Shaping an antibody Fv against a UPF0506 domain-containing protein

The surface this antibody covers is made mostly of loops, where aromatic and acidic side chains lie side by side. It belongs to a UPF0506 domain-containing protein from Digenea. Every structure and change in binding described here is computed, and none is measured.

Target: MQFTQTTSIFTALLMLLVVSNTERCGQLGEKCSRFYKDQLPCCWPNKCQQVDEYTGKCVTCIKTDEFCVDSSECCSKSCHLYLCT

Starting design: VH: EVQLVESGGGLVQPGGSLRLSCAASGFEYALHFDHWVRQAPGKGLEWVGALGLRDRTHYNSNLKSRFTISRDTSKNTVYLQMNSLRAEDTAVYYCARREFTKRGPSKLYWGQGTLVTVSS VL: DIQMTQSPSSLSASVGDRVTITCRASESIGSWLSWYQQKPGKAPKLLIYNADSLESGVPSRFSGSGSGTDFTLTISSLQPEDFATYYCKQDYRSSRTFGQGTKVEIK

Computed backbone of the complex, before any changes:
């Protein structure tokens, strides 16, 4: 009972915060870029997985063989030579 | 020293096939994107396609049905397979590589080009 | 595909002139535009990426501006080595497209 109401309230608050912040960050699945500064950053704690040369997609964690700089951003929690392992 | 060298161009009959190669050497970064760009004699540039991480490809929508980009990592070579060739595919074909560092894009490198002539 | 239209198709200018070339996209492409220089018999050379970012090793007399559908390449003081054809390319859609080119001739 409490969990259902609490989850709904948190979900509603997150939706309101995103709207009130005038699209300051990208949602899951939205376009981003790690290299081009005119793109919206992904909403924390999501990561920008670079998909092609210019753009990426906001994800919860970066997949194996995708570009990383930090192990914490990989689904595997392992970044080696700038690729998630 | 960084180098890209195209090969495999030549004369081919309409309806034929040809595979171009782009041999890369001297590159040091894991994140890179490779391109094929062509130019018909006396004409402008036409982007053919690109190959990136996890062998993801993107193609010129008009060429997608006939052209395939692939690579052999063990040879550090990118390929352009061209099928059902037409006279309009006559062009110089360039390969190019865009490397990325953690800070962003580095230099875009080009090969010298290889000529494909599609003629009876 | 997004059509890229350059203007003018050709121009003649003197050394030292300010030269402006425009590129118009058939739909909004944000800042996803690059500019290339090509001299006869040579591979293209990237000048500007992401509309206004100067490629390493490119002289500072080259600059880019614009967003959305209208973009400009500017050469602040034309040099003899700037005789070339210039192309824009949209990088927004999976199928990238070049403009038709602008030939710059030195008087």

Binder residues are marked HC (heavy chain) or LC (light chain), and unmarked residues are the target's. Numbering runs sequentially along each chain. Each variant is compared with the reference, the best design so far.

Problem: Explain what HC F100L + LC W32F does to predicted binding.

Solution: It enhances predicted binding, and both swaps are kept. HC L100 still meets F35 but trades acidic E53 for F67, plausibly a better neighbour for a hydrocarbon. The smaller LC F32 holds Y54 and T55 while releasing Y36 and Q39. Neither swap can be credited alone.

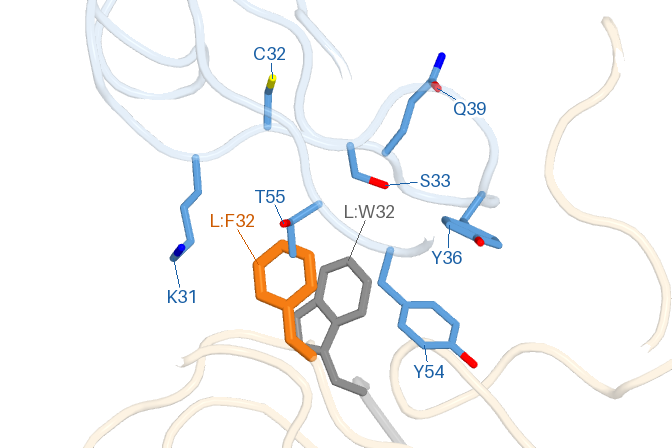
LC W32F near target Y36, Q39, Y54 and T55, with the old side chain gray, the new one orange and target residues blue. Throughout, dashed lines are the polar contacts of just the one model drawn; the description keeps to bonds found in a majority of the models.

Problem: In the model, does LC Y49E tighten or loosen the complex?

Solution: It tightens the modelled complex and joins the reference. This framework tyrosine rests against Y36 and Y54. Glutamate keeps that contact and adds hydrogen bonds to both, probably because a carboxylate readily accepts them from tyrosine hydroxyls.

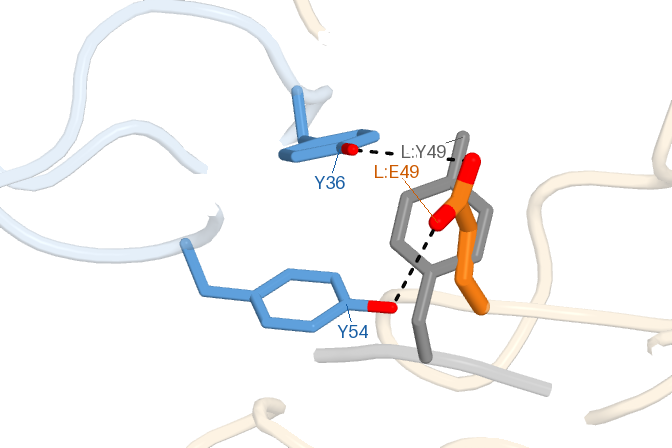
LC Y49E beside target Y36 and Y54.

Problem: Would replacing the reference with HC F33Y improve predicted binding?

Solution: No, it is a predicted setback. Either ring in this CDR-H1 position lies against D52 and E53, but hydrogen bonds from HC R56 to the Q50 backbone and HC R98 to Y54 disappear. The added hydroxyl may disturb its neighbours.

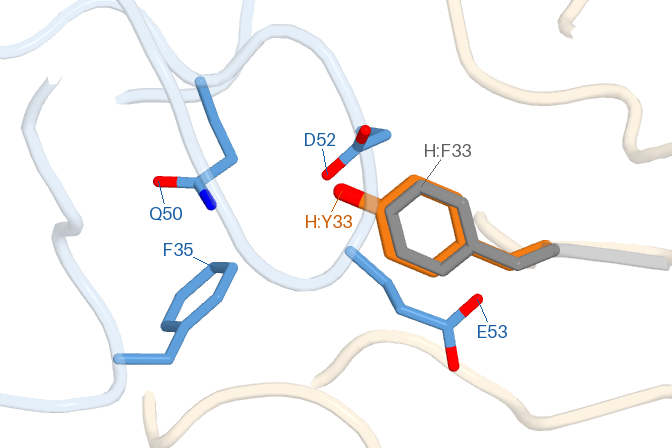
HC F33Y with target F35, Q50, D52 and E53.

Problem: Is HC L31A + G52Y + R54S + H58R predicted to be the better binder?

Solution: Yes, predicted better, and all four swaps carry forward. In CDR-H2, HC Y52 reaches D52 and E53 where glycine had no steady contact, and HC R58 turns a glancing touch into a salt bridge with D52. HC S54 replaces a salt bridge to E66 with hydrogen bonds to E66 and the D65 backbone.

In CDR-H1, HC A31 meets Y82 instead of L83, and HC A30 gains a backbone-to-backbone hydrogen bond with L81. The smaller residue may let this loop settle closer.

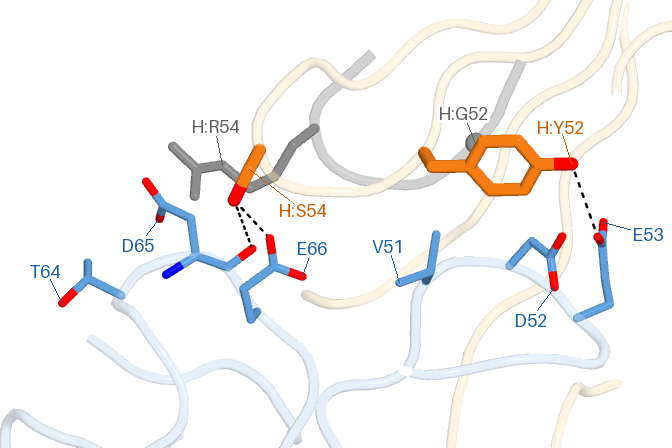
HC R54S and HC G52Y with target D52, E53, D65 and E66.

Problem: If built, would HC L53Y + LC E49Y be expected to beat the reference?

Solution: Probably not; it falls far short in the model. HC Y53 keeps leucine's neighbours E66, F67 and L83 and even adds hydrogen bonds, but CDR-H1 loses its backbone bond to L81. LC Y49 reverses an earlier gain, forfeiting the bonds to Y36 and Y54. Both swaps may contribute.

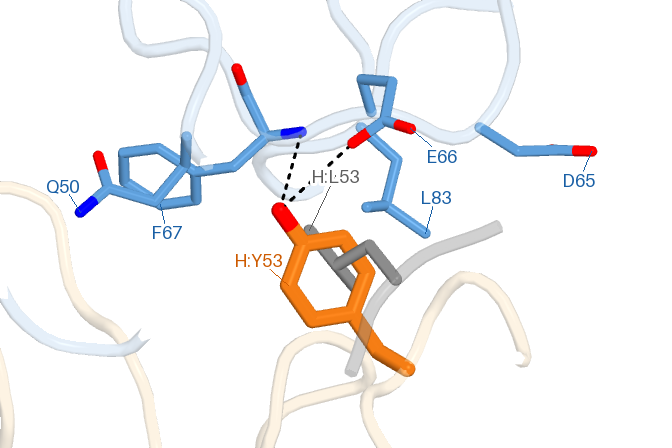
HC L53Y among target E66, F67 and L83.

Problem: What does HC P105L + LC D91N do to predicted affinity?

Solution: It raises predicted affinity, and the pair enters the reference. In CDR-H3, proline touches only F35, whereas leucine also reaches Y36 and E53. LC N91 keeps aspartate's hydrogen bond to Y54 while removing a negative charge near an acidic surface. Either could help.

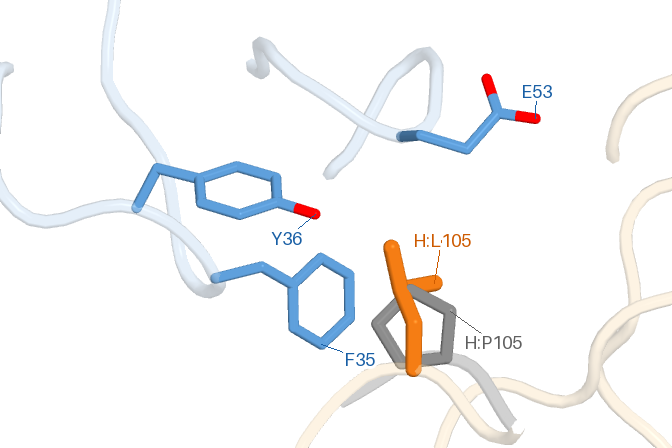
HC P105L against target F35, Y36 and E53.

Problem: Explain how HC L105W + LC S31V affects predicted binding.

Solution: It impairs predicted binding. Tryptophan retains F35 and E53 but loses Y36, which also slips away from LC E49. LC V31 gives up only a faint touch on D38, so a poorly fitting indole is the likelier cause.

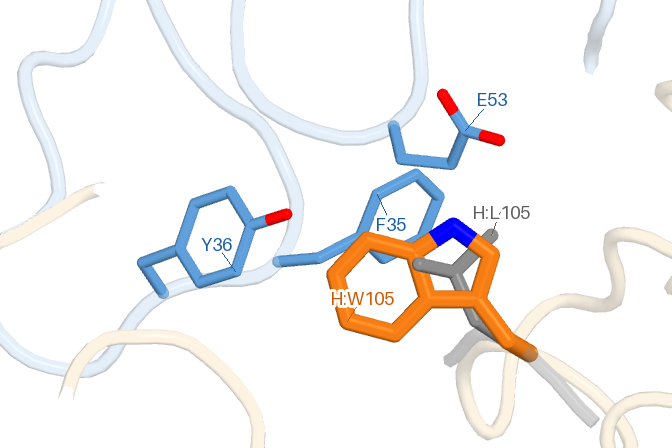
HC L105W beside target F35, Y36 and E53.

Problem: Does HC E28R + Y52K + R98K + T101F tighten or loosen the modelled complex?

Solution: It loosens the modelled complex greatly. HC K52 only grazes D52, where tyrosine sat firmly, and HC R56 loses V51. HC K98 moves against E53, while HC R28 and HC F101 keep their predecessors' contacts. Added positive charge does not guarantee a gain on this acidic surface.

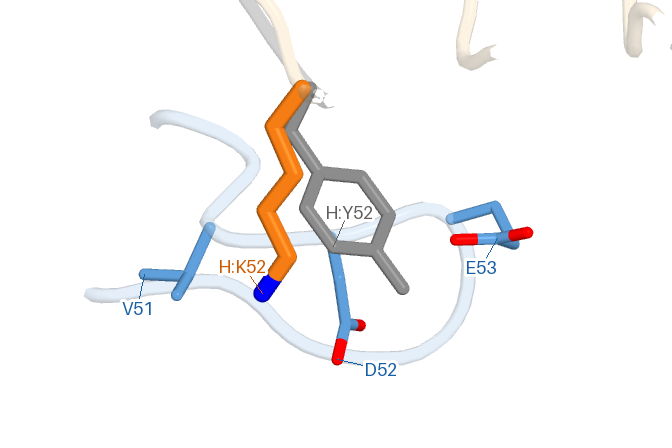
HC Y52K near target V51, D52 and E53.

Problem: Would adopting HC R58G improve predicted binding?

Solution: No, the model sees a lateral change, so the reference stays. Glycine abandons the salt bridge with D52. That pairing may be worth little, since water competes for charged groups and LC R96 also pairs with D52.

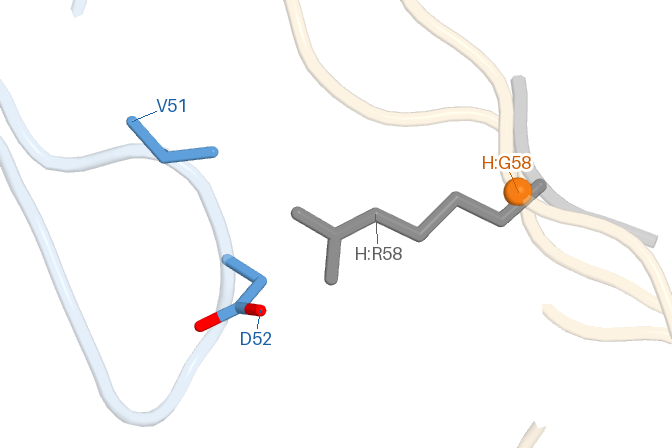
HC R58G near target V51 and D52.

Problem: Is HC A31M + F33Q predicted to bind better?

Solution: No, predicted far worse. Methionine only brushes Y82, and the CDR-H1 backbone bond to L81 vanishes, suggesting crowding. HC Q33 bonds to the E53 backbone but loses the ring's contact with D52.

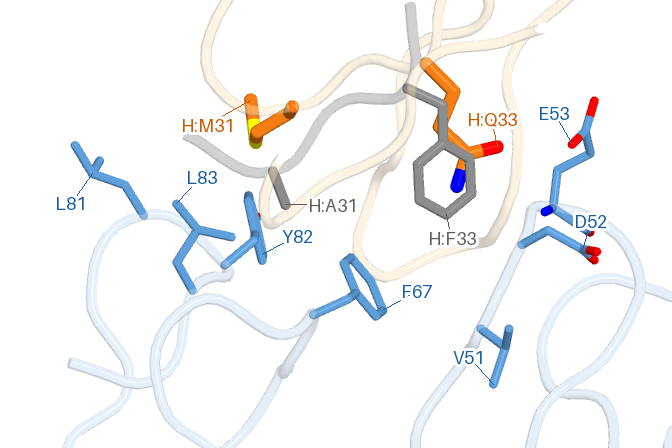
HC A31M and HC F33Q with target D52, E53, L81 and Y82.

Problem: Assuming HC L53I + G104M + LC S53F + N91R were built, should it beat the reference?

Solution: Probably not; it is predicted to fall far short. HC I53 loses L83, LC R91 loses the hydrogen bond to Y54, and the backbone bond to L81 goes too. LC F53 gains contact with Y36, while HC M104, like glycine, scarcely reaches F35. No single swap can be blamed.

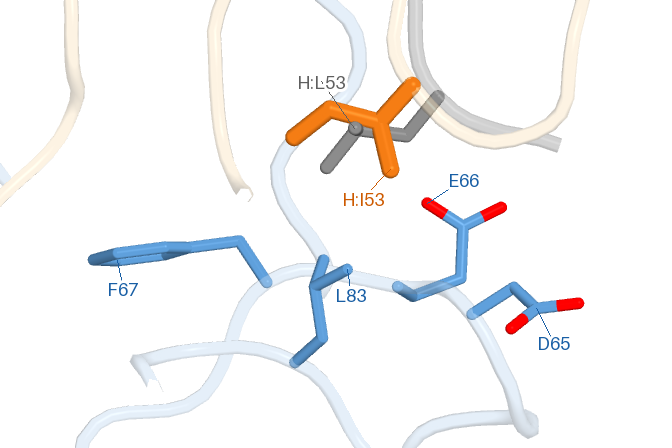
HC L53I with target E66, F67 and L83.

Problem: What does HC E28Y + F33R do to computed affinity?

Solution: It lowers computed affinity sharply. HC Y28 leans more firmly on L81, but HC R33 loses D52 and forms no salt bridge with either D52 or E53. This spot may need a flat ring more than an opposite charge.

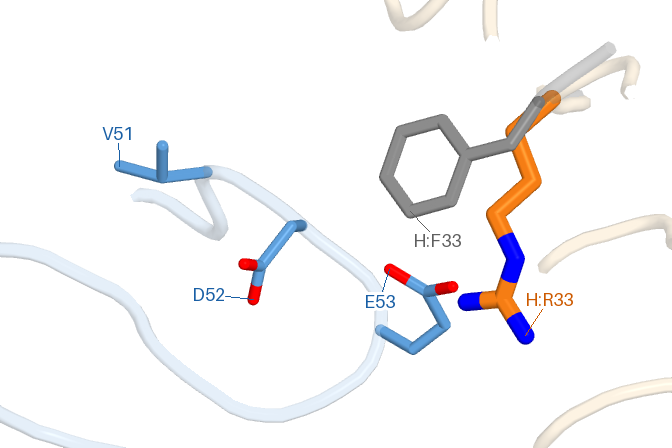
HC F33R facing target D52 and E53.

Problem: Explain the predicted effect of HC F33R + K102F on binding.

Solution: It severely impairs predicted binding. Arginine now touches both acids and bonds to the D52 backbone, but HC L105 loses Y36 and E53. HC F102 keeps lysine's contacts with V69 and Y82. A large loss with a different partner swap points toward HC F33R.

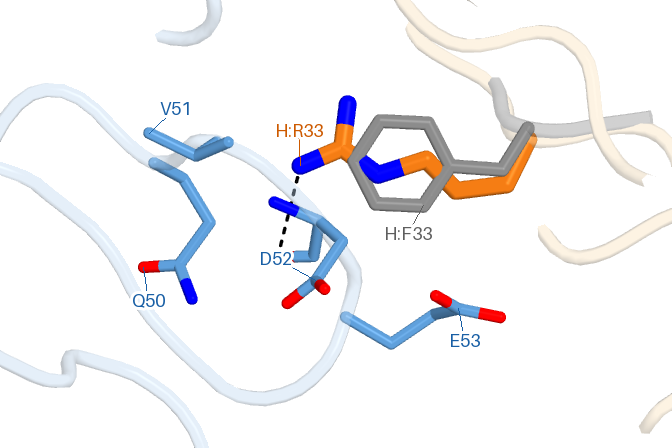
HC F33R with target V51, D52 and E53.

Problem: In the model, does HC R56L tighten or loosen the complex?

Solution: Neither; the modelled complex is about as tight, and the reference stands. Leucine gives up a salt bridge with E66 and a hydrogen bond to the V51 backbone. The contacts do not explain why this costs so little.

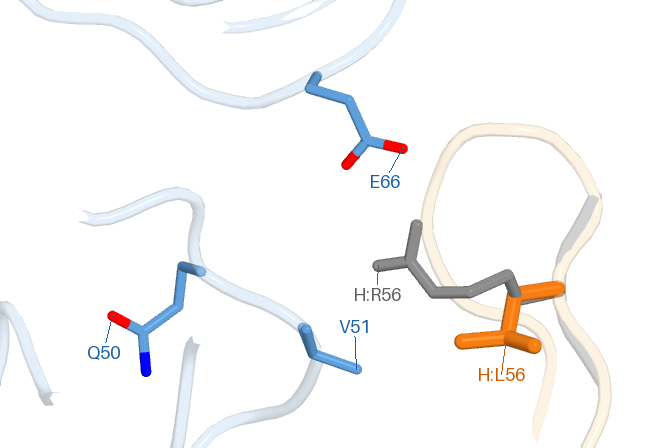
HC R56L near target V51 and E66.

Problem: Would switching to HC H35D + Y52F improve predicted binding?

Solution: No, it is a sideways move in the model and is not kept. HC F52 still covers D52, suggesting the hydroxyl is dispensable. HC D35 replaces a hydrogen bond to E53 with a nearby like charge, perhaps offset by a new salt bridge between LC R96 and E53.

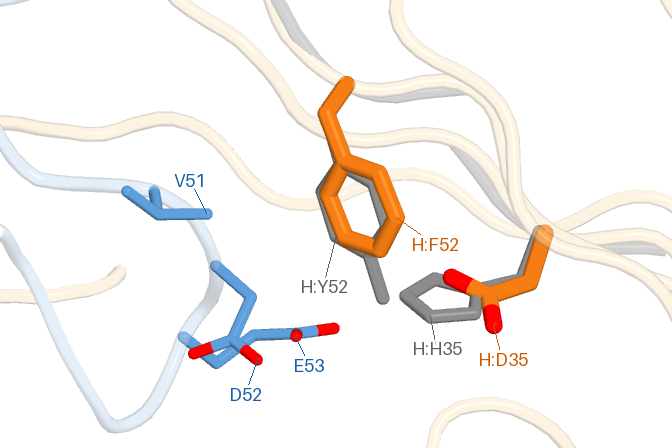
HC Y52F and HC H35D with target D52 and E53.

Problem: Is HC L53H + L105Y the better predicted binder?

Solution: No, predicted much worse. HC Y105 keeps leucine's contacts and adds hydrogen bonds to Q50 and the E53 backbone. However, HC H53 loses E66 and F67, and CDR-H1 again loses its bond to L81, which may outweigh those additions.

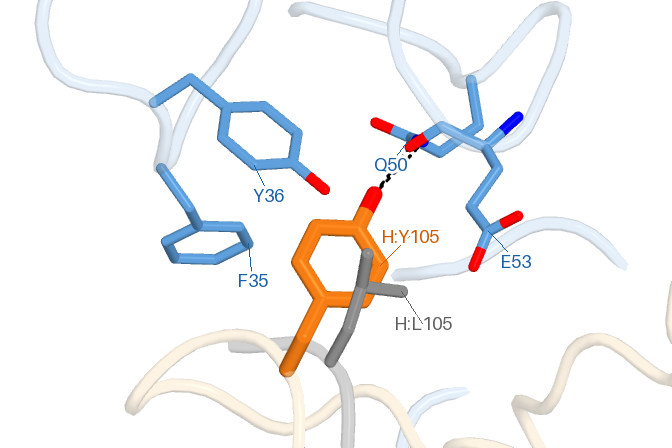
HC L105Y among target F35, Y36, Q50 and E53.

Problem: If built, would LC N91V be expected to outdo the reference?

Solution: Probably not; they are predicted to be even, so asparagine stays. Valine in this CDR-L3 position still touches Y54 without hydrogen bonding to it, suggesting that the bond is optional.

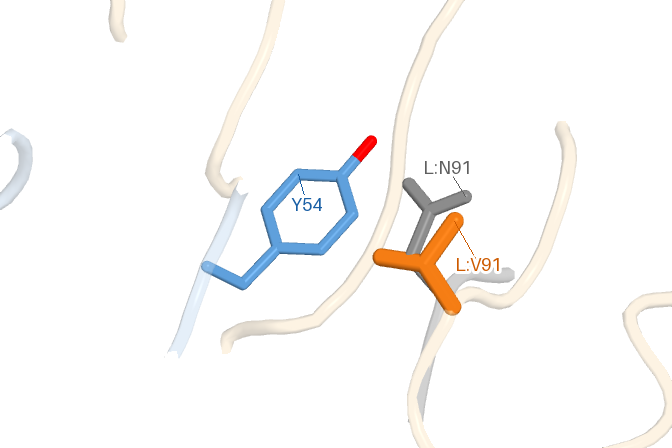
LC N91V beside target Y54.

Problem: What does HC L53F + T101N do to predicted affinity?

Solution: It lowers predicted affinity steeply. Both new residues keep the old neighbours, yet HC S54 loses its bond to E66 and HC A30 its bond to L81. That backbone bond disappears in every variant replacing HC L53, hinting that leucine's shape helps seat the neighbouring loop.

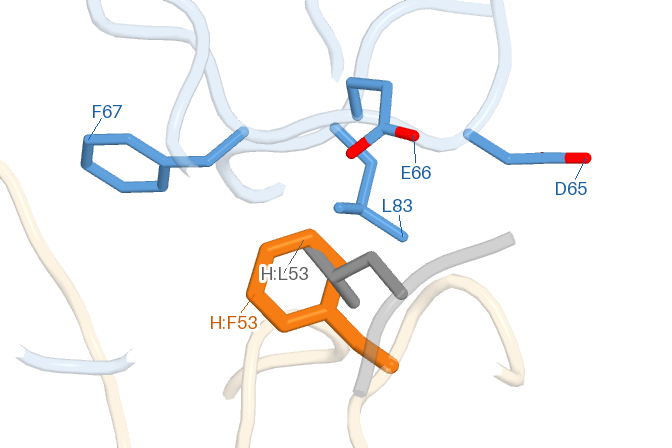
HC L53F among target E66, F67 and L83.

The best design overall carries HC L31A + G52Y + R54S + H58R + F100L + P105L and LC W32F + Y49E + D91N. It has a confidently modelled interface and is predicted to bind far better than the start.

Final design: VH: EVQLVESGGGLVQPGGSLRLSCAASGFEYAAHFDHWVRQAPGKGLEWVGALYLSDRTRYNSNLKSRFTISRDTSKNTVYLQMNSLRAEDTAVYYCARRELTKRGLSKLYWGQGTLVTVSS VL: DIQMTQSPSSLSASVGDRVTITCRASESIGSFLSWYQQKPGKAPKLLIENADSLESGVPSRFSGSGSGTDFTLTISSLQPEDFATYYCKQNYRSSRTFGQGTKVEIK

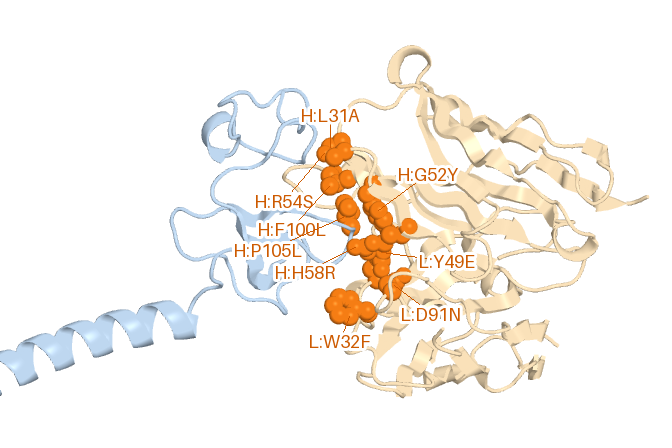
The whole final complex, with the target pale blue, the binder pale orange and side chains that differ from the start as orange spheres.

The predictions favor moderately sized hydrophobic side chains against the target's aromatic patch: leucines at HC 53, 100 and 105 cover F35, Y36, F67 and L83. They also favor a small residue at HC 31, with the adjacent backbone bonded to L81, and phenylalanine at LC 32 against Y54 and T55. Most of these preferences are inferred from combined swaps.

Single swaps give firmer evidence for glutamate at LC 49, by Y36 and Y54, and for phenylalanine over tyrosine at HC 33. Acidic D52 and E53 appear to suit aromatic cover from HC 33 and 52, while the salt bridges from HC R56 and HC R58 are each dispensable in the model. LC 91 accepts asparagine or valine.

The predictions argue against replacing HC F33 or HC L53, enlarging HC A31, or choosing a swap merely because it adds a hydrogen bond or an opposite charge.